Acidic Side Chains and a Greasy Ridge: Designing a Minibinder for dUTP Diphosphatase

The surface covered here is a loop and the strands beside it, rich in positive charge but with a greasy patch at one end. It belongs to dUTP diphosphatase, the enzyme that breaks down dUTP and so helps keep uracil out of DNA. The binder is a 91-residue minibinder that meets this surface with two helices and a loop.

Target sequence: MSLLEENFVRVFRTHEKVKIPVRAHPTDAGMDFFFCPKSNMVRKRIEPGQSVLLETGIKMQVPEDCMLQIMNKSGIASKKHLIAGACVVDEGYDGEIFVNLHNIGKETQFIEPGQKIAQGVFVRIEKPNIRILEMDSVYGGETSRGSGALGSTGDK
Starting design: MSTLEKAQEQVAIMQALLDKYLDDPSAFTKKDLKKLKKAAKKAKKLLNKLGVDPDKGDKENASDEVTPEDAEYGSDVYDNVQMVIDKLENQ

Backbone model:
């Protein structure tokens, strides 16, 4: 039996106004994360070129051999020109999850408490040991992909 | 008290009054509004002395004695307080 079929992740709300991340549809990969500041406020101002850390109020368990990847929501990215940075939450992180947003647009933007600011996706990862090679080929020969960023020749 | 400590005190007063308003607007009195406006005026003057312009969110010229985080917090509280003041004076 897969742990994912019976598994849950533990979530802690750091204050009473926190909205729990949710999948809008059961089959969605992403869970919506919300701006949940501890201090009472009307809005968070984000100037052009500014980077801010937005409180989600969430501590969340990351399953073994996974990471939680914080990703842009299309509405925030396309309409407000706000993009997420610092997107990896590692297994064992026991702090609040913050969403780092950068205003790459030309207009001042505002985020209100309770507004969706990002989505989070659990991604299964591999952590292989790294072995250093003394030769200039990581596959030991030519592959179908090759080094072809610059149009390597196929003649030989 | 240093200029920074005086500014932090006024920001704390603004935040407390903002909390009161947001928790229960019907309990927010004309005296509360007067105190809020007074704190906002003082906070702006003190933040300006520290090189922070709360009207524009500009903190790039902030004094070394104020952290970027403190400047941002003070400016954010000021912005929100001005919205509340504007709303209450234009009812």

On the target, N40, M41 and V42 form the loop's polar and greasy part, R43, K44 and R45 supply positive charge, and E47 is a lone acid nearby. In the starting design, helix 1 of the binder reaches the loop through Q15, D19, L22 and D23. Helix 3 brings E72, D76 and D79 to the basic residues, and N80 and M83 to V42 and R43. The binder's loop adds backbone hydrogen bonds from P54 and D55 to R45.

Structures and binding outcomes alike are computed, not measured, so every effect below is a prediction. Each trial is compared with the working design, the best found up to that point.

1. Trial 1 combines the mutations L18D/D19P/E72D, and predicted binding is much weaker, so the working design stays as it was. L18 has only a marginal contact with the target's N40, D19 hydrogen-bonds to N40, and E72 forms a salt bridge with K44. The model finds no dependable placement for the variant, so its new contacts cannot be read. Proline fits poorly inside a helix, which may contribute, but the three changes cannot be separated.

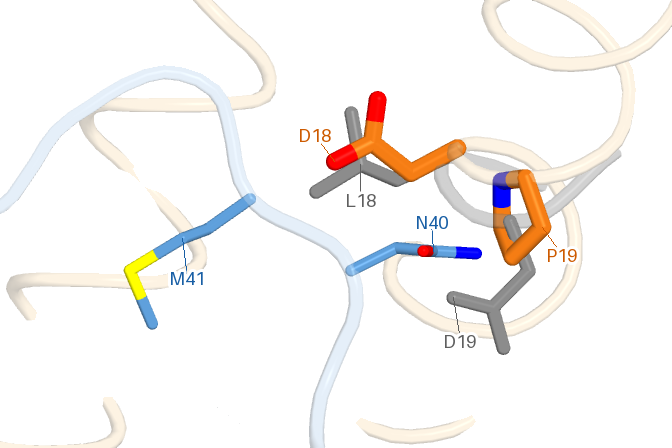
The L18D and D19P mutations (old side chains gray, new ones orange) near target residues N40 and M41 (blue), with the variant laid onto the earlier design's pose. Each close-up shows one of several predicted models, with close polar atoms joined by dashes; some don't hold up in repeat predictions, and the text doesn't count them.

2. Trial 2 places two tyrosines on helix 1, Q15Y/D19Y. It is expected to be a much weaker binder and is not carried forward. In the working design the Q15 side chain hydrogen-bonds to the backbone of N40, while D19 hydrogen-bonds to N40 itself. Both residues are small enough to sit close to the loop; two bulky rings probably do not fit as easily. The variant's own pose is too uncertain to test that idea.

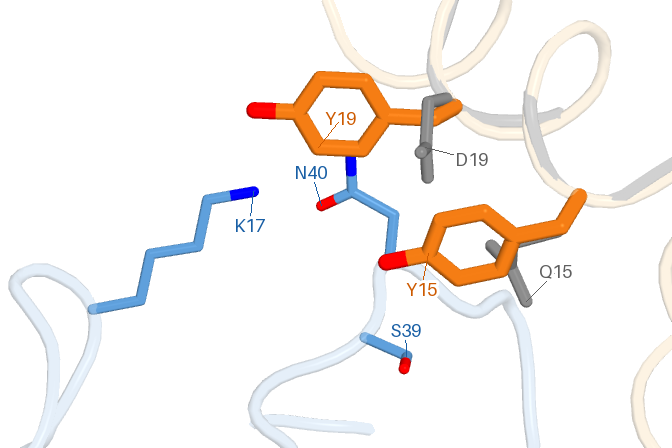
The Q15Y and D19Y mutations beside target residues K17, S39 and N40, with the variant laid onto the earlier design's pose.

3. Trial 3 tests Q15S/L22N/P54H, which the calculation strongly disfavors; the working design is unchanged. Here L22 is the greasy contact of helix 1, resting against N40, M41 and V42. Asparagine is polar and a poor match for M41 and V42, a likely part of the loss. Q15 and P54 also change, however, putting the hydrogen bonds to N40 and R45 at risk, and the variant's interface is not reliably modelled.

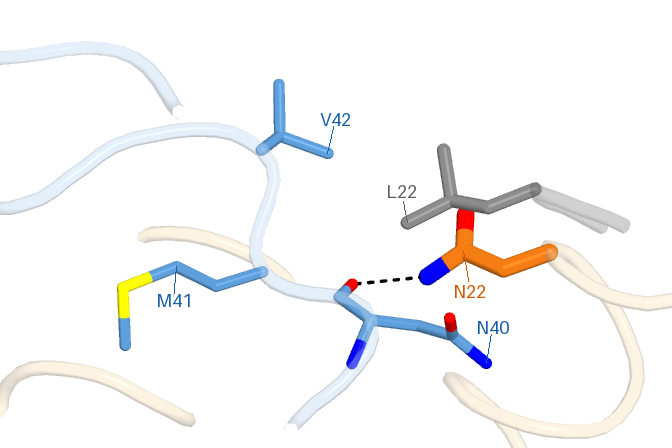
The L22N mutation beside target residues N40, M41 and V42.

4. Trial 4 turns to the acids of helix 3 with D76N/D79E, and the variant greatly underperforms in silico. The working design therefore keeps D76, which lies against K44 and pairs with its charge, and D79, which forms salt bridges with R43 and R45. Asparagine is neutral, so D76N gives up an ionic partner for K44. D79E retains the charge on a longer side chain. Without a trustworthy pose, the share due to each mutation stays open.

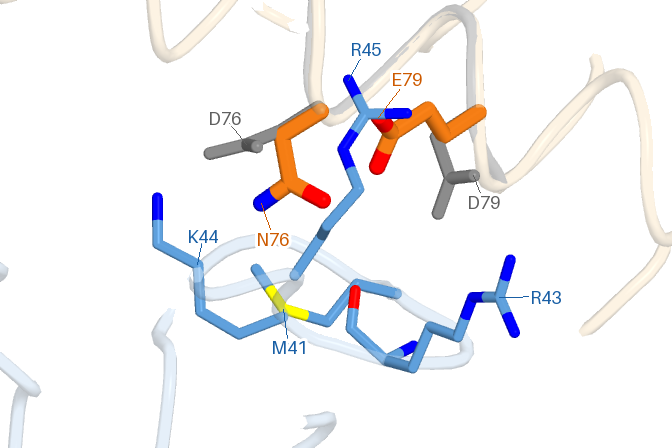
The D76N and D79E mutations beside target residues M41, R43, K44 and R45, with the variant laid onto the earlier design's pose.

5. Trial 5 pairs D19H with E72D. The result is a large predicted loss of affinity, and neither mutation is kept. This time the contacts can be read: H19 only grazes N40 where D19 made a hydrogen bond, and D72 has lost the salt bridge to K44, leaving a slight contact with Q50. Aspartate has the same charge as glutamate but is shorter, so it may simply fail to reach K44. D19H could account for some of the loss as well.

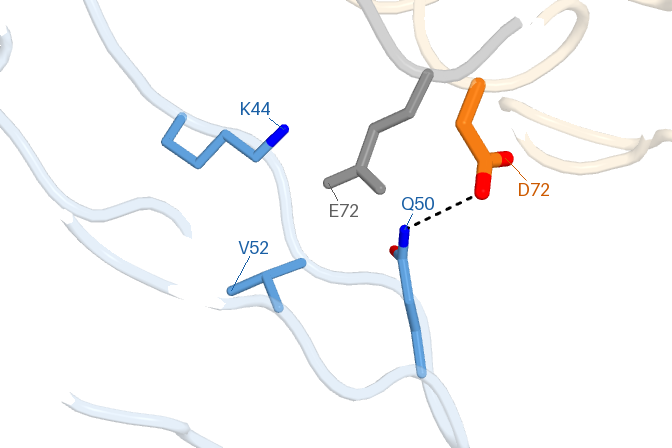
The E72D mutation beside target residues K44, Q50 and V52.

6. Trial 6 makes the mutations L18A/D79K, and predicted binding is again much weaker, leaving the working design in place. L18 sits at the edge of the interface, with a minor contact to N40. D79 is more deeply involved, holding R43 and R45 through salt bridges. Lysine reverses its charge and would set positive against positive, the likeliest reason for the drop. The model gives no firm pose in which to see the clash.

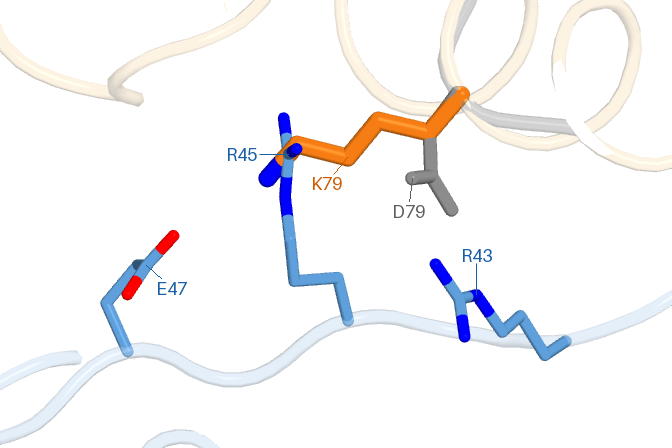
The D79K mutation beside target residues R43, R45 and E47, with the variant laid onto the earlier design's pose.

7. Trial 7 rebuilds part of helix 3 with D76Y/D79Y/N80Q. It is strongly disfavored by the calculation, and the earlier residues remain. D76 and D79 are the acids facing K44, R43 and R45; N80 touches V42 and uses its side chain to hydrogen-bond to the backbone of V42 and R43. Tyrosine is neutral, so two negative charges disappear from a basic surface at once, a plausible cause. N80Q is a gentler change, but its effect cannot be isolated, nor can its contacts be trusted.

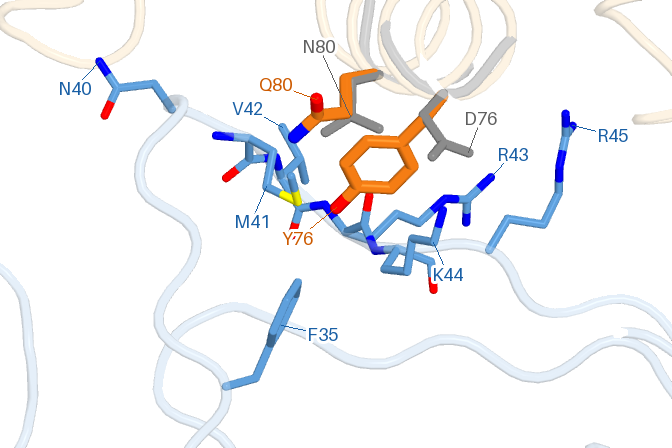
The D76Y and N80Q mutations beside target residues F35, N40, M41, V42, R43, K44 and R45, with the variant laid onto the earlier design's pose.

8. Trial 8 joins D19H/E72Y/N80D, and is expected to reduce affinity greatly; the working design carries on unaltered. D19 and E72 are the partners of N40 and K44, and N80 is the residue that hydrogen-bonds to the loop's backbone. Replacing E72 with tyrosine removes the charge that pairs with K44, which probably hurts. N80D adds a charge of its own, but no reliable pose shows what it does.

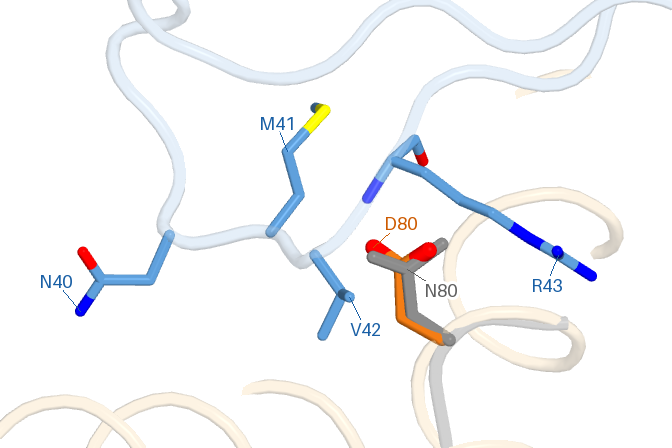
The N80D mutation beside target residues N40, M41, V42 and R43, with the variant laid onto the earlier design's pose.

9. Trial 9 introduces P54L/M83Y, and predicted binding is stronger, so both mutations enter the working design. Y83 stays against V42 and R43, just as M83 did; an aromatic ring can suit both a greasy neighbor and a positively charged one. In the loop, L54 makes only a light contact with R45, and the backbone hydrogen bonds from P54 and D55 are gone. S75 gains a hydrogen bond to R45, while K59 comes near the same arginine with an unhelpful like charge. The gain belongs to the pair, not to either mutation alone.

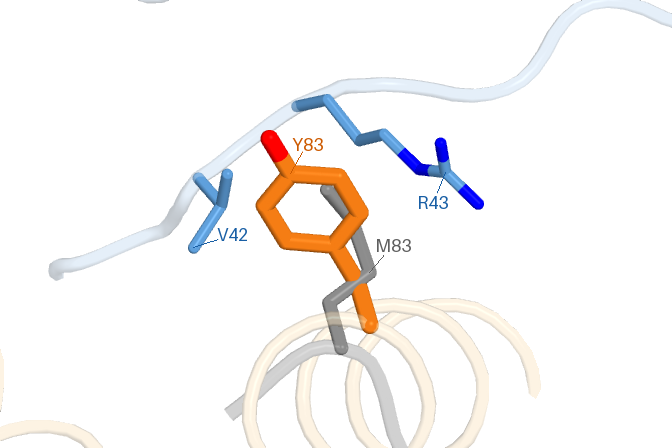
The M83Y mutation beside target residues V42 and R43.

10. Trial 10 tries Y73E/D79E on the new working design, and predicted affinity is essentially unchanged; the mutations are not adopted. Y73 has a marginal contact with S39, which E73 gives up. E79 keeps its salt bridge with R43 and still lies against R45, but no longer pairs with R45's charge. Meanwhile D55 regains its backbone hydrogen bond to R45, and K59 moves away from that arginine. These gains and losses may roughly cancel.

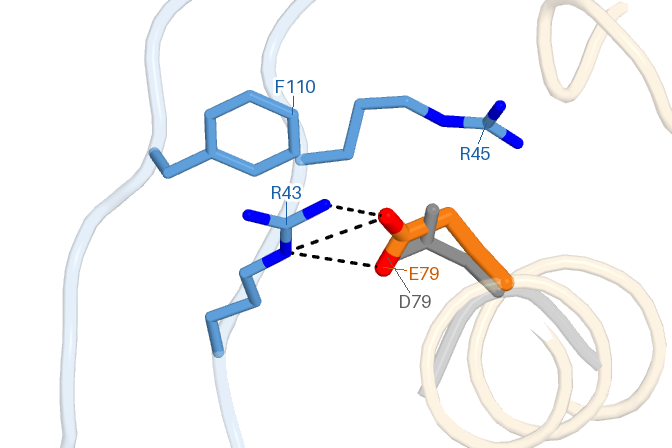
The D79E mutation beside target residues R43, R45 and F110.

11. Trial 11 consists of L22K/V84N. It greatly underperforms in silico, and the working design keeps both original residues. L22 covers N40, M41 and V42, while V84 lightly touches V42. Both mutations put polar groups where greasy ones were, and L22K adds a positive charge to a largely basic neighborhood. That mismatch is a reasonable explanation, though the model offers no settled pose to confirm it.

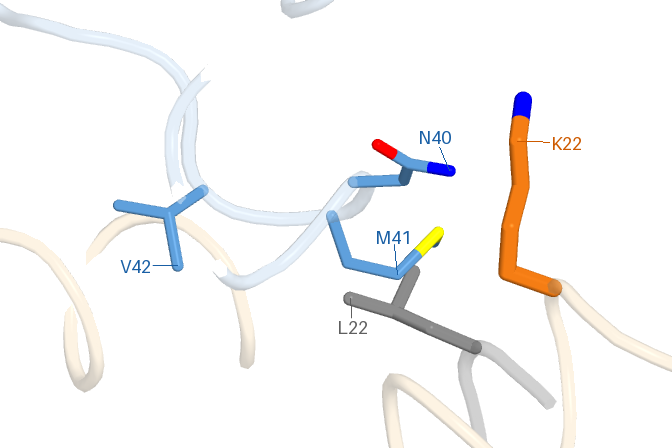
The L22K mutation beside target residues N40, M41 and V42.

12. Trial 12 changes three residues, K56E/E72Y/S75A, and is predicted to bind much more weakly, so none is retained. E56 lightly touches R45 and E47, where K56 touched E47 alone. Y72 rests on Q50 in place of the salt bridge with K44, and A75 loses the hydrogen bond to R45. K59 now pairs with E47 and no longer crowds R45, yet this does not rescue the design. Loss of E72's charge beside K44 is a likely factor, but not an isolated one.

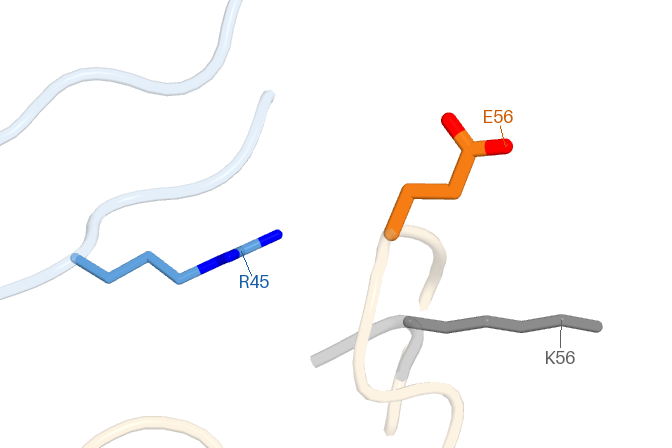
The K56E mutation beside target residue R45.

13. Trial 13 reworks the binder's loop with L54P/G57M/K59W. The variant outperforms the working design in silico and replaces it. L54P restores the original proline, which touches R45 only lightly, while D55 recovers its backbone hydrogen bond to that residue. M57 now lies against R45 and E47, where glycine, having no side chain, made slight contact. W59 grazes Q50 and removes the positive charge near R45. S75 loses its hydrogen bond to R45. Added side-chain contact from M57 is a plausible source of the gain, but the three mutations arrive together.

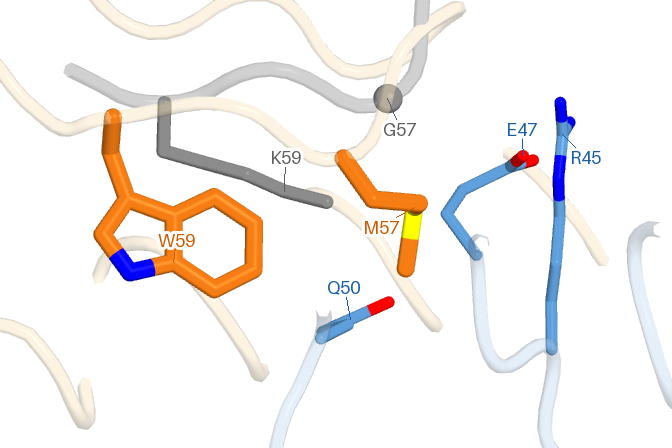
The G57M and K59W mutations beside target residues R45, E47 and Q50.

14. Trial 14 makes the mutations D55E/D79Y, and predicted binding is weaker; the working design is retained. E55 keeps the backbone hydrogen bond to R45, and P54 adds another. Y79 hydrogen-bonds to R43 and lies against R43, R45 and F110, but the salt bridges of D79 are gone. L22 also loses its contact with V42. Tyrosine's wider contact seems not to repay the lost charge pairing.

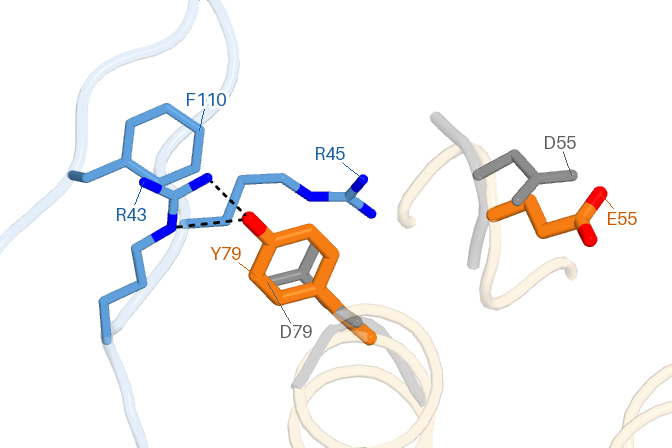
The D55E and D79Y mutations beside target residues R43, R45 and F110.

15. Trial 15 combines W59Q with D79Y, and is expected to be a weaker binder, so neither mutation is kept. Q59 loses the slight contact that W59 had with Q50. Y79 behaves as it did in trial 14: it hydrogen-bonds to R43 and covers R43, R45 and F110 without D79's salt bridges, and L22 again leaves V42. The repeat points toward the missing charge at position 79, although W59Q may add to the loss.

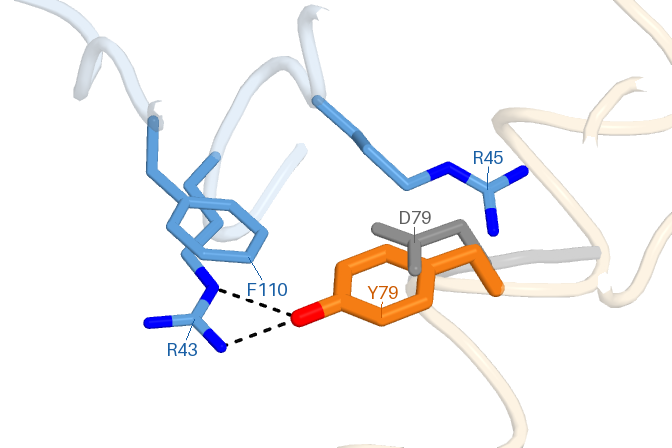
The D79Y mutation beside target residues R43, R45 and F110.

16. Trial 16 brings together D19S/D76Y/D79E, and the calculation strongly disfavors the result; the working design stands. S19 rests on N40, where D19 had only a slight contact. Y76 gains hydrogen bonds to Q50 and to the backbone of R45, and lies against K44 and R45, but loses D76's salt bridge with K44. E79 pairs with R43 but not R45. In the loop, D55 loses its backbone hydrogen bond and M57 its contact with E47. Fewer charge pairs may outweigh the new contacts, though no single mutation can be blamed.

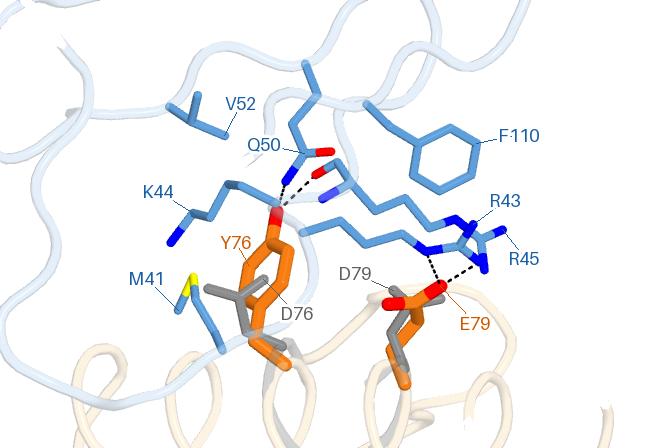
The D76Y and D79E mutations beside target residues M41, R43, K44, R45, Q50, V52 and F110.

The best design overall is the one from trial 13, predicted to bind much more strongly than the start. It differs from the starting design by G57M/K59W/M83Y, since position 54 has returned to proline.

Final design: MSTLEKAQEQVAIMQALLDKYLDDPSAFTKKDLKKLKKAAKKAKKLLNKLGVDPDKMDWENASDEVTPEDAEYGSDVYDNVQYVIDKLENQ

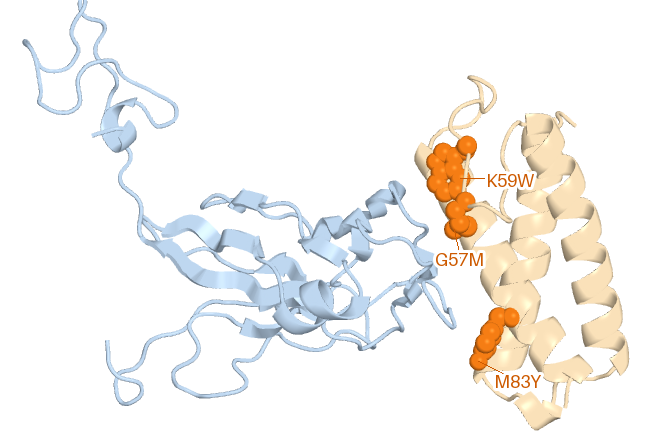
The whole final complex, with the target in pale blue, the binder in pale orange, and the side chains that differ from the start as orange spheres.

What this target wants, as far as the predictions show, is negative charge facing its basic residues. Binder positions 72, 76 and 79 carry that role, against K44, K44 again, and R43 with R45. Glutamate is favored at 72, where both aspartate and tyrosine appear only in weaker variants. Aspartate is the best choice seen at 76. At 79, aspartate pairs with both arginines; glutamate is tolerated in one pairing but not in others, while tyrosine and lysine appear only in losing combinations.

The loop around N40, M41 and V42 asks for a different chemistry. The predictions favor a greasy side chain at 22, and both polar replacements accompany large losses. Q15 and N80 are best left as amides of their present size, reaching the target's backbone, though their replacements were never tested alone. Tyrosine at 83 suits V42 and R43, with the caution that it arrived alongside another mutation. D19 is less clear: every replacement coincides with a large loss, yet its own contact in the final design is slight.

In the binder's loop, the predictions favor methionine at 57 against R45 and E47, and a backbone hydrogen bond from 55 to R45. Tryptophan at 59 belongs to the best combination, but its separate value is unproven. Above all, avoid placing positive charge near R43 and R45, trading the helix 3 acids for neutral side chains, or putting polar groups against M41 and V42.